The surface this nanobody covers lies on the calponin-homology domain of gelation factor from Dictyostelium discoideum. It spans helices and loops, mixing nonpolar side chains with hydroxyl groups and charged residues. Every structure and outcome here comes from computed models of the complex and their scores, not from measurement.

Target sequence: NSPKAALLEWVRKQVAPYKVVVNNFTDSWCDGRVLSALTDSLKPGVREMSTLTGDAVQDIDRSMDIALEEYEIPKIMDANDMNSLPDELSVITYVSYFRDYAL

Starting nanobody: EVQLLESGGGEVQPGGSLRLSCAASGFTSDTYVDSWYRQAPGKQREWVSTITTNGRTYYAESVKGRFTISRDNAKNTLYLQMSSLRAEDTAVYYCARFERYRDGGYPGFRFVWGQGTLVTVKP

Backbone model:
Amino acid sequence: NSPKAALLEWVRKQVAPYKVVVNNFTDSWCDGRVLSALTDSLKPGVREMSTLTGDAVQDIDRSMDIALEEYEIPKIMDANDMNSLPDELSVITYVSYFRDYAL
Amino acid sequence: EVQLLESGGGEVQPGGSLRLSCAASGFTSDTYVDSWYRQAPGKQREWVSTITTNGRTYYAESVKGRFTISRDNAKNTLYLQMSSLRAEDTAVYYCARFERYRDGGYPGFRFVWGQGTLVTVKP
């Protein structure tokens, strides 16, 4: 298994209770649902999925703010960039902060 | 063996400028994400800036408009141009690279960190 596949499988396990689908580190992240579920999975209740607005950029940015506040994960990506076909390694880098927090 | 070595730190007056350099050696990957972090005495390390593989740049709000990250791929060197320096910018500055690597044939991802360079902005 590649390290990308291992990280993706970890994300899938984290978000499985939220019934969101993750297939990659690019377009699966554009609508903010995966990031929001992942954010909540590390401390349930901090990013309730019922509060998502449907505005992807707003939803992504809120989740990034929460991750900064709760987990000290830096906003190394812009929400607009994640919404607009994000750079794969940048997404992997950002998601790796979440896994490091969980370990 | 991979290595990041920072240089360019020193003392400066408020409003002054410094350019930090980070020389990278031993890396074999051509795709990586480079960042600067800083740590002031008694505080946690904080993110300053990132430059991605495709050259996009991102900055912490506290440095936006004053600091510029750049990279010279031919020299394998990361830079942080700092201007309009303030007392609160006093810190040890670290460069970091996120990259894919192999360890015993087992691929992974890691951050590699430099040793740091001290920037002191006089009160």

Numbering is sequential along each chain rather than by an antibody scheme. Each mutant is compared with the parent sequence, meaning the best design up to that point.

What does V33M do in CDR1?

Prediction: It is a poorer predicted binder, and the parent sequence stays. The binder's Val33 rests against target Leu89, whereas the methionine mutant cannot be placed reliably on the target. The longer side chain may lack room.

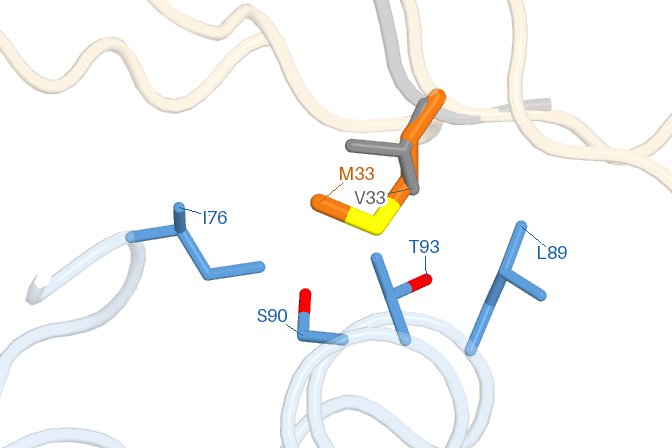
V33M beside target Ile76, Leu89, Ser90 and Thr93, with the old side chain gray, the new one orange and target residues blue. Dashes in these pictures mark polar contacts in a single prediction; the description keeps to bonds found in a majority of the models.

How does T52R fare in CDR2?

Prediction: It underperforms in silico and is dropped. The binder's Thr52 only grazes target Ser90, and with arginine the model finds no dependable binding orientation. Arginine may be too large here, despite the acidic residues nearby.

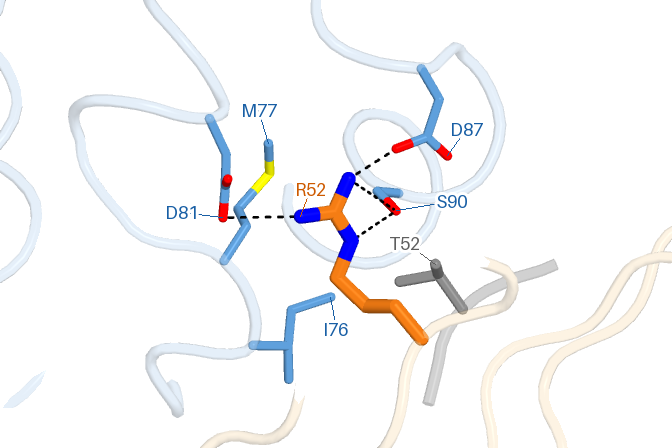
T52R with target Ile76, Met77, Asp81, Asp87 and Ser90.

What about T52S at the same position?

Prediction: Predicted binding is essentially unchanged, so threonine stays. Serine brushes target Asp87 as well as Ser90, and small additions elsewhere, such as binder Asn54 against target Asp87, bring no net benefit. Threonine's methyl group seems to matter little.

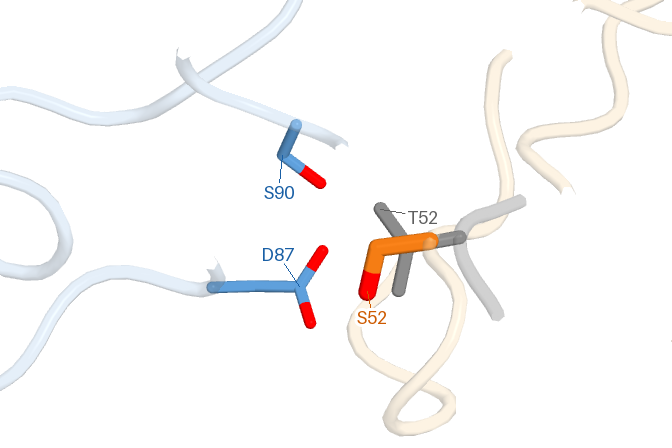
T52S with target Asp87 and Ser90.

What follows from P107F in CDR3?

Prediction: The mutant scores about level with the parent sequence, which is retained. Proline and phenylalanine both lie against target Pro3, so the larger ring finds no new partner.

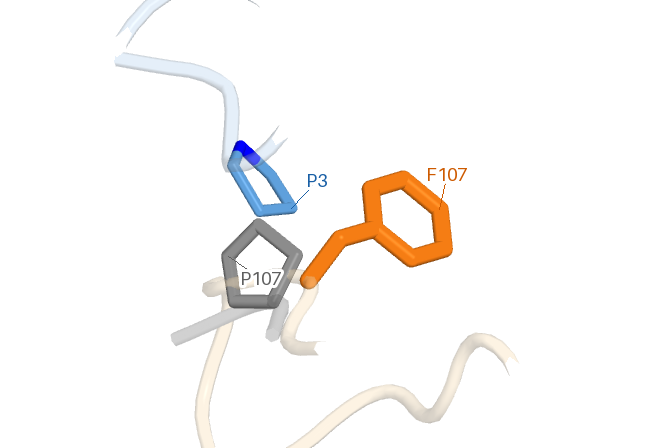
P107F beside target Pro3.

How does the CDR3 pair F98T/G108D compare?

Prediction: Predicted binding is greatly improved, and this becomes the parent sequence. The binder's Phe98 lay across target Leu89, Ile92, Thr93 and Ser96; threonine keeps the Leu89 contact and hydrogen-bonds to Thr93. Where binder Gly108 hardly reached target Pro3, aspartate lies along Ser2, Pro3 and Lys4, hydrogen-bonding to Ser2 and the Lys4 backbone.

Some packing is lost elsewhere, but binder Thr53 gains a hydrogen bond to target Asp87, and binder Arg56 a salt bridge to target Asp78. Removing the bulky ring may let the interface settle while aspartate anchors the loop, though this mutant cannot separate the two effects.

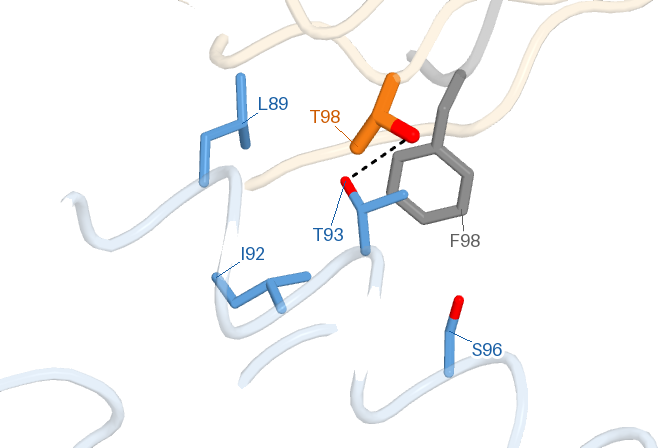
F98T with target Leu89, Ile92, Thr93 and Ser96.

What happens with F109L, next along CDR3?

Prediction: It is far inferior by the score and is discarded. Like phenylalanine, leucine touches target Pro3, Lys4 and Ile92, but it misses Leu7. Binder Arg100 also loses its packing against target Leu89, as does binder Asp108 against target Lys4. The broad ring probably fills this patch and supports the surrounding loop.

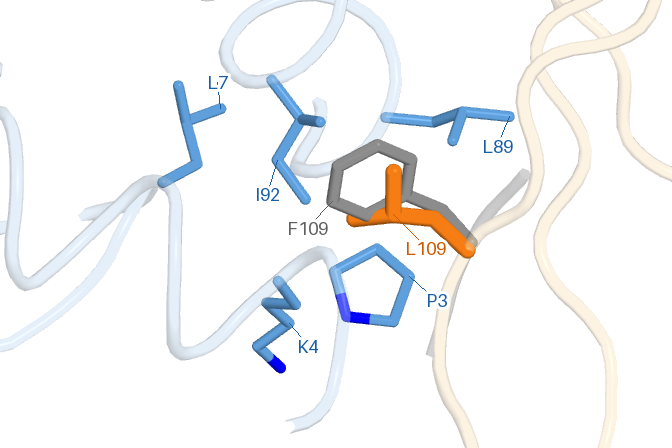
F109L with target Pro3, Lys4, Leu7, Leu89 and Ile92.

Where does T98V leave the design?

Prediction: It outperforms the parent sequence in silico and replaces it. Valine has nearly threonine's shape, with a methyl in place of the hydroxyl. It gives up the hydrogen bond to target Thr93 and packs against both Thr93 and Leu89, suggesting that a compact nonpolar fit is worth more here than that bond.

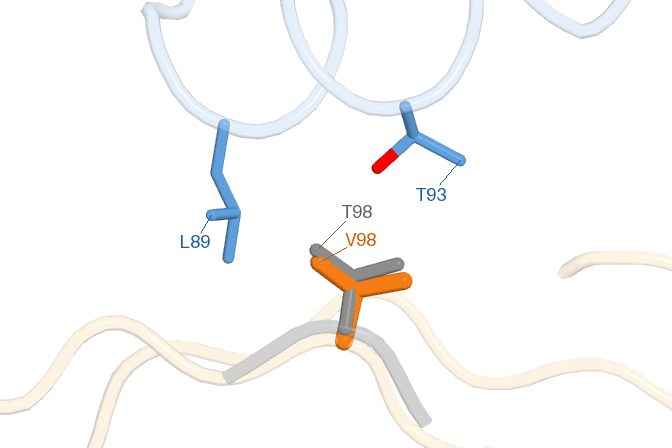
T98V with target Leu89 and Thr93.

What comes of T50S/P107W, in CDR2 and CDR3?

Prediction: The pair is computed to be strongly unfavorable and is not kept. Serine still touches target Ile76, and tryptophan, like proline, only skims target Lys4. However, binder Thr53 loses its hydrogen bond to target Asp87 and its packing against Asp87 and Leu89. CDR2 may have shifted, but neither swap can be singled out.

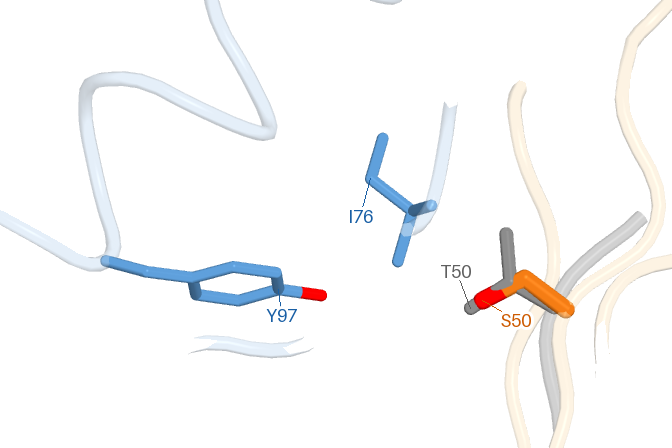
T50S with target Ile76 and Tyr97.

How does Y58F, which removes a hydroxyl from CDR2, perform?

Prediction: It is a better predicted binder and is carried forward. The ring stays against target Ile76 and Met77 while losing contact with Asp78. A wholly nonpolar ring may suit those hydrophobic neighbors, although no new contact accounts for the gain.

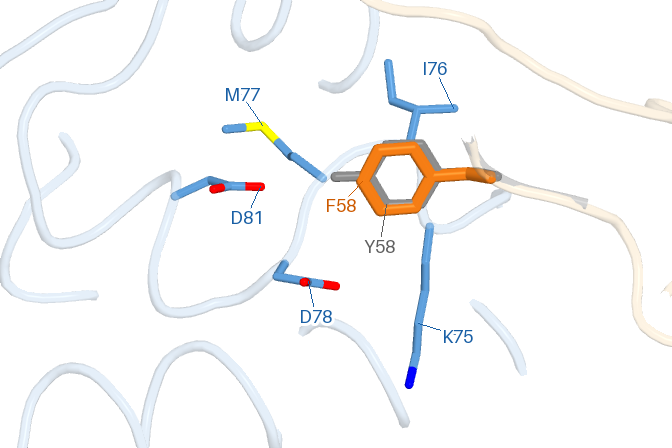
Y58F with target Lys75, Ile76, Met77, Asp78 and Asp81.

What if two aromatic residues change together, in F58W/F109Y?

Prediction: Predicted binding is reduced, so both phenylalanines stay. Tryptophan adds contacts with target Lys75 and Asp78 and a hydrogen bond to the Ile76 backbone, while tyrosine keeps phenylalanine's partners, target Pro3, Lys4 and Ile92. These contacts do not explain the decline, a reminder that touching more need not mean fitting better.

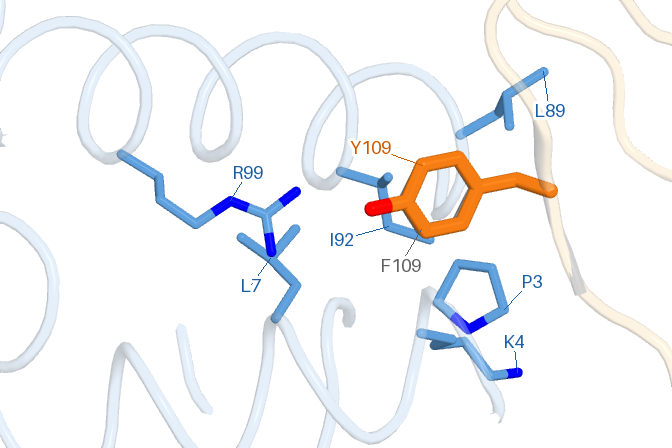
F109Y with target Pro3, Lys4, Leu7, Leu89, Ile92 and Arg99.

What is the effect of Y32K/V98T, in CDR1 and CDR3?

Prediction: This mutant underperforms badly in silico and is set aside. Lysine, like tyrosine, scarcely meets target Leu89, and threonine regains its hydrogen bond to target Thr93. Meanwhile, binder Thr53 loses its bond to target Asp87, and binder Arg100 approaches the likewise positive target Lys4. Threonine already scored below valine at this position, so it probably contributes, but lysine's share is unknown.

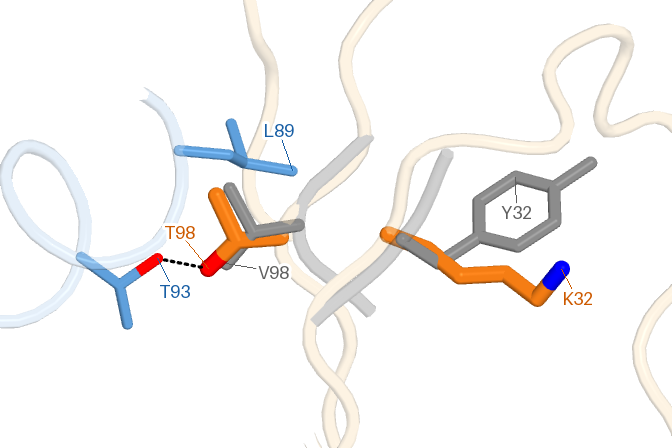
Y32K and V98T with target Leu89 and Thr93.

How does CDR2 respond to T52N/R56K?

Prediction: The pair is superior by the score and becomes the parent sequence. Where threonine made only glancing contact, binder Asn52 hydrogen-bonds to target Ser90 and the Ile76 backbone. Binder Lys56 preserves arginine's salt bridges to target Asp78 and Asp81. Binder Asn54 also gains a hydrogen bond to target Asp81, and binder Phe58 reaches target Lys75 and Asp78. Asparagine's amide, which can both donate and accept hydrogen bonds, is a plausible cause, but neither swap is tested alone.

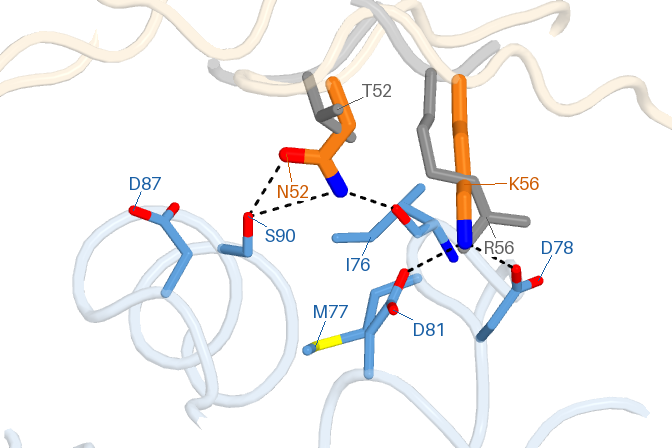
T52N and R56K with target Ile76, Met77, Asp78, Asp81, Asp87 and Ser90.

What happens when K56N/D108S removes two charges?

Prediction: The computed effect is about neutral, and the parent sequence stands. Asparagine trades the salt bridges for a hydrogen bond to target Asp78. Serine retains only the bond to the target's Lys4 backbone, while binder Asp103 picks up target Pro3. Neutral polar groups may suffice at both positions, unless opposing effects cancel.

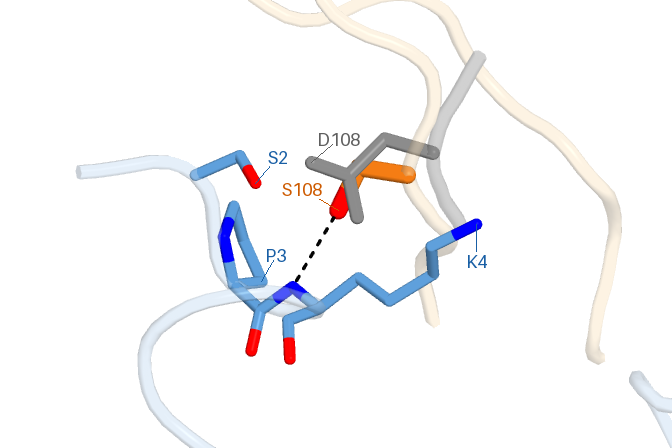
D108S with target Ser2, Pro3 and Lys4.

What does F58I do in CDR2?

Prediction: It is a much poorer predicted binder, so phenylalanine remains. The ring spans target Lys75 through Asp78, whereas isoleucine reaches only Ile76, and binder Asn54 loses its bond to target Asp81. Hydrophobicity alone seems insufficient, and this loop apparently suits a broad, flat side chain.

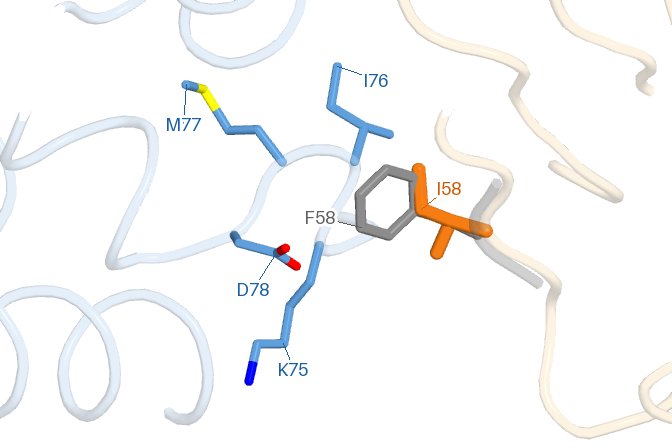
F58I with target Lys75, Ile76, Met77 and Asp78.

How about T31D/Y106E, adding acids to CDR1 and CDR3?

Prediction: Predicted binding hardly moves, and the swaps are not adopted. Binder Thr31 lightly touched target Leu89, while aspartate sits near the like charge of target Asp87, with no evident net cost. Binder position 106 has no consistent partner before or after. Both positions probably lie at the margin of the interface.

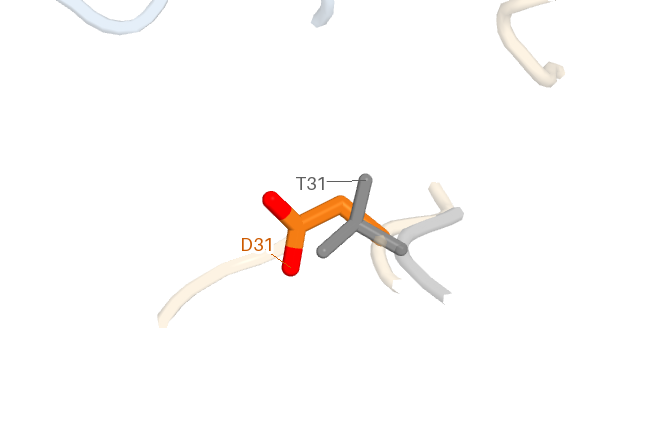
T31D, with no target residue close enough to be drawn.

And T50W/F109V, in CDR2 and CDR3?

Prediction: Predicted binding is sharply reduced, and the parent sequence is kept. Binder Thr50 sat against target Ile76, and binder Phe109 against target Pro3, Lys4 and Ile92, but the mutant yields no trustworthy model of the complex. Crowding by tryptophan, a gap left by valine, or both could be responsible.

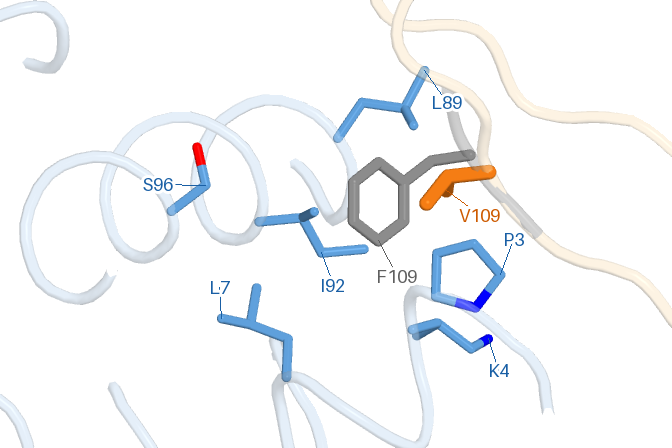
F109V with target Pro3, Lys4, Leu7, Leu89, Ile92 and Ser96.

The best design of the series carries T52N/R56K/Y58F/F98V/G108D. It is a far better predicted binder than the starting nanobody, and its interface is modelled with confidence.

Final sequence: EVQLLESGGGEVQPGGSLRLSCAASGFTSDTYVDSWYRQAPGKQREWVSTINTNGKTFYAESVKGRFTISRDNAKNTLYLQMSSLRAEDTAVYYCARVERYRDGGYPDFRFVWGQGTLVTVKP

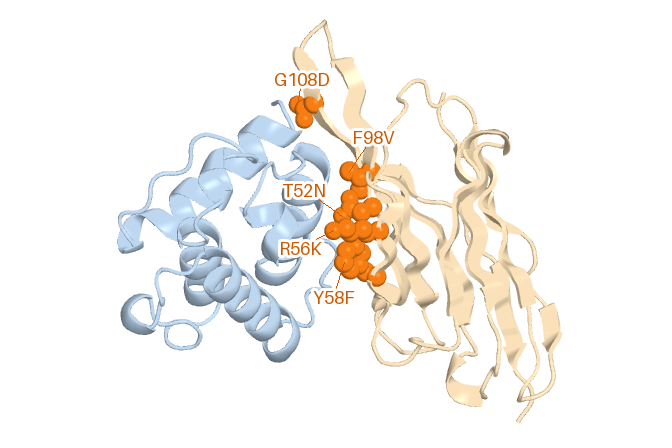
The final complex, with the target pale blue, the binder pale orange and side chains that differ from the start as orange spheres.

What, then, does this target want from a binder? The predictions favor phenylalanine at binder position 58, over the target loop around Ile76 and Met77, and at 109, against target Pro3, Lys4 and Ile92. They favor compact valines at binder positions 33 and 98, facing target Leu89 and Thr93. The framework adds Trp47 against target Pro74 and Ile76, and Tyr37 hydrogen-bonded to target Tyr97.

Around this packing, the favored design is polar. Binder Asn52 bonds to target Ser90 and the Ile76 backbone, while binder Thr53, Asn54 and Lys56 meet the target's aspartates. Binder position 108 suits a small polar side chain that reaches the target's Lys4 backbone, and charge there and at 56 may be optional. The predictions argue against long side chains at binder positions 33 and 52 and against aliphatic replacements for either phenylalanine. Less certainly, since the evidence comes from paired swaps, they also discourage changing the binder's Thr50 or placing a bulky ring at 98.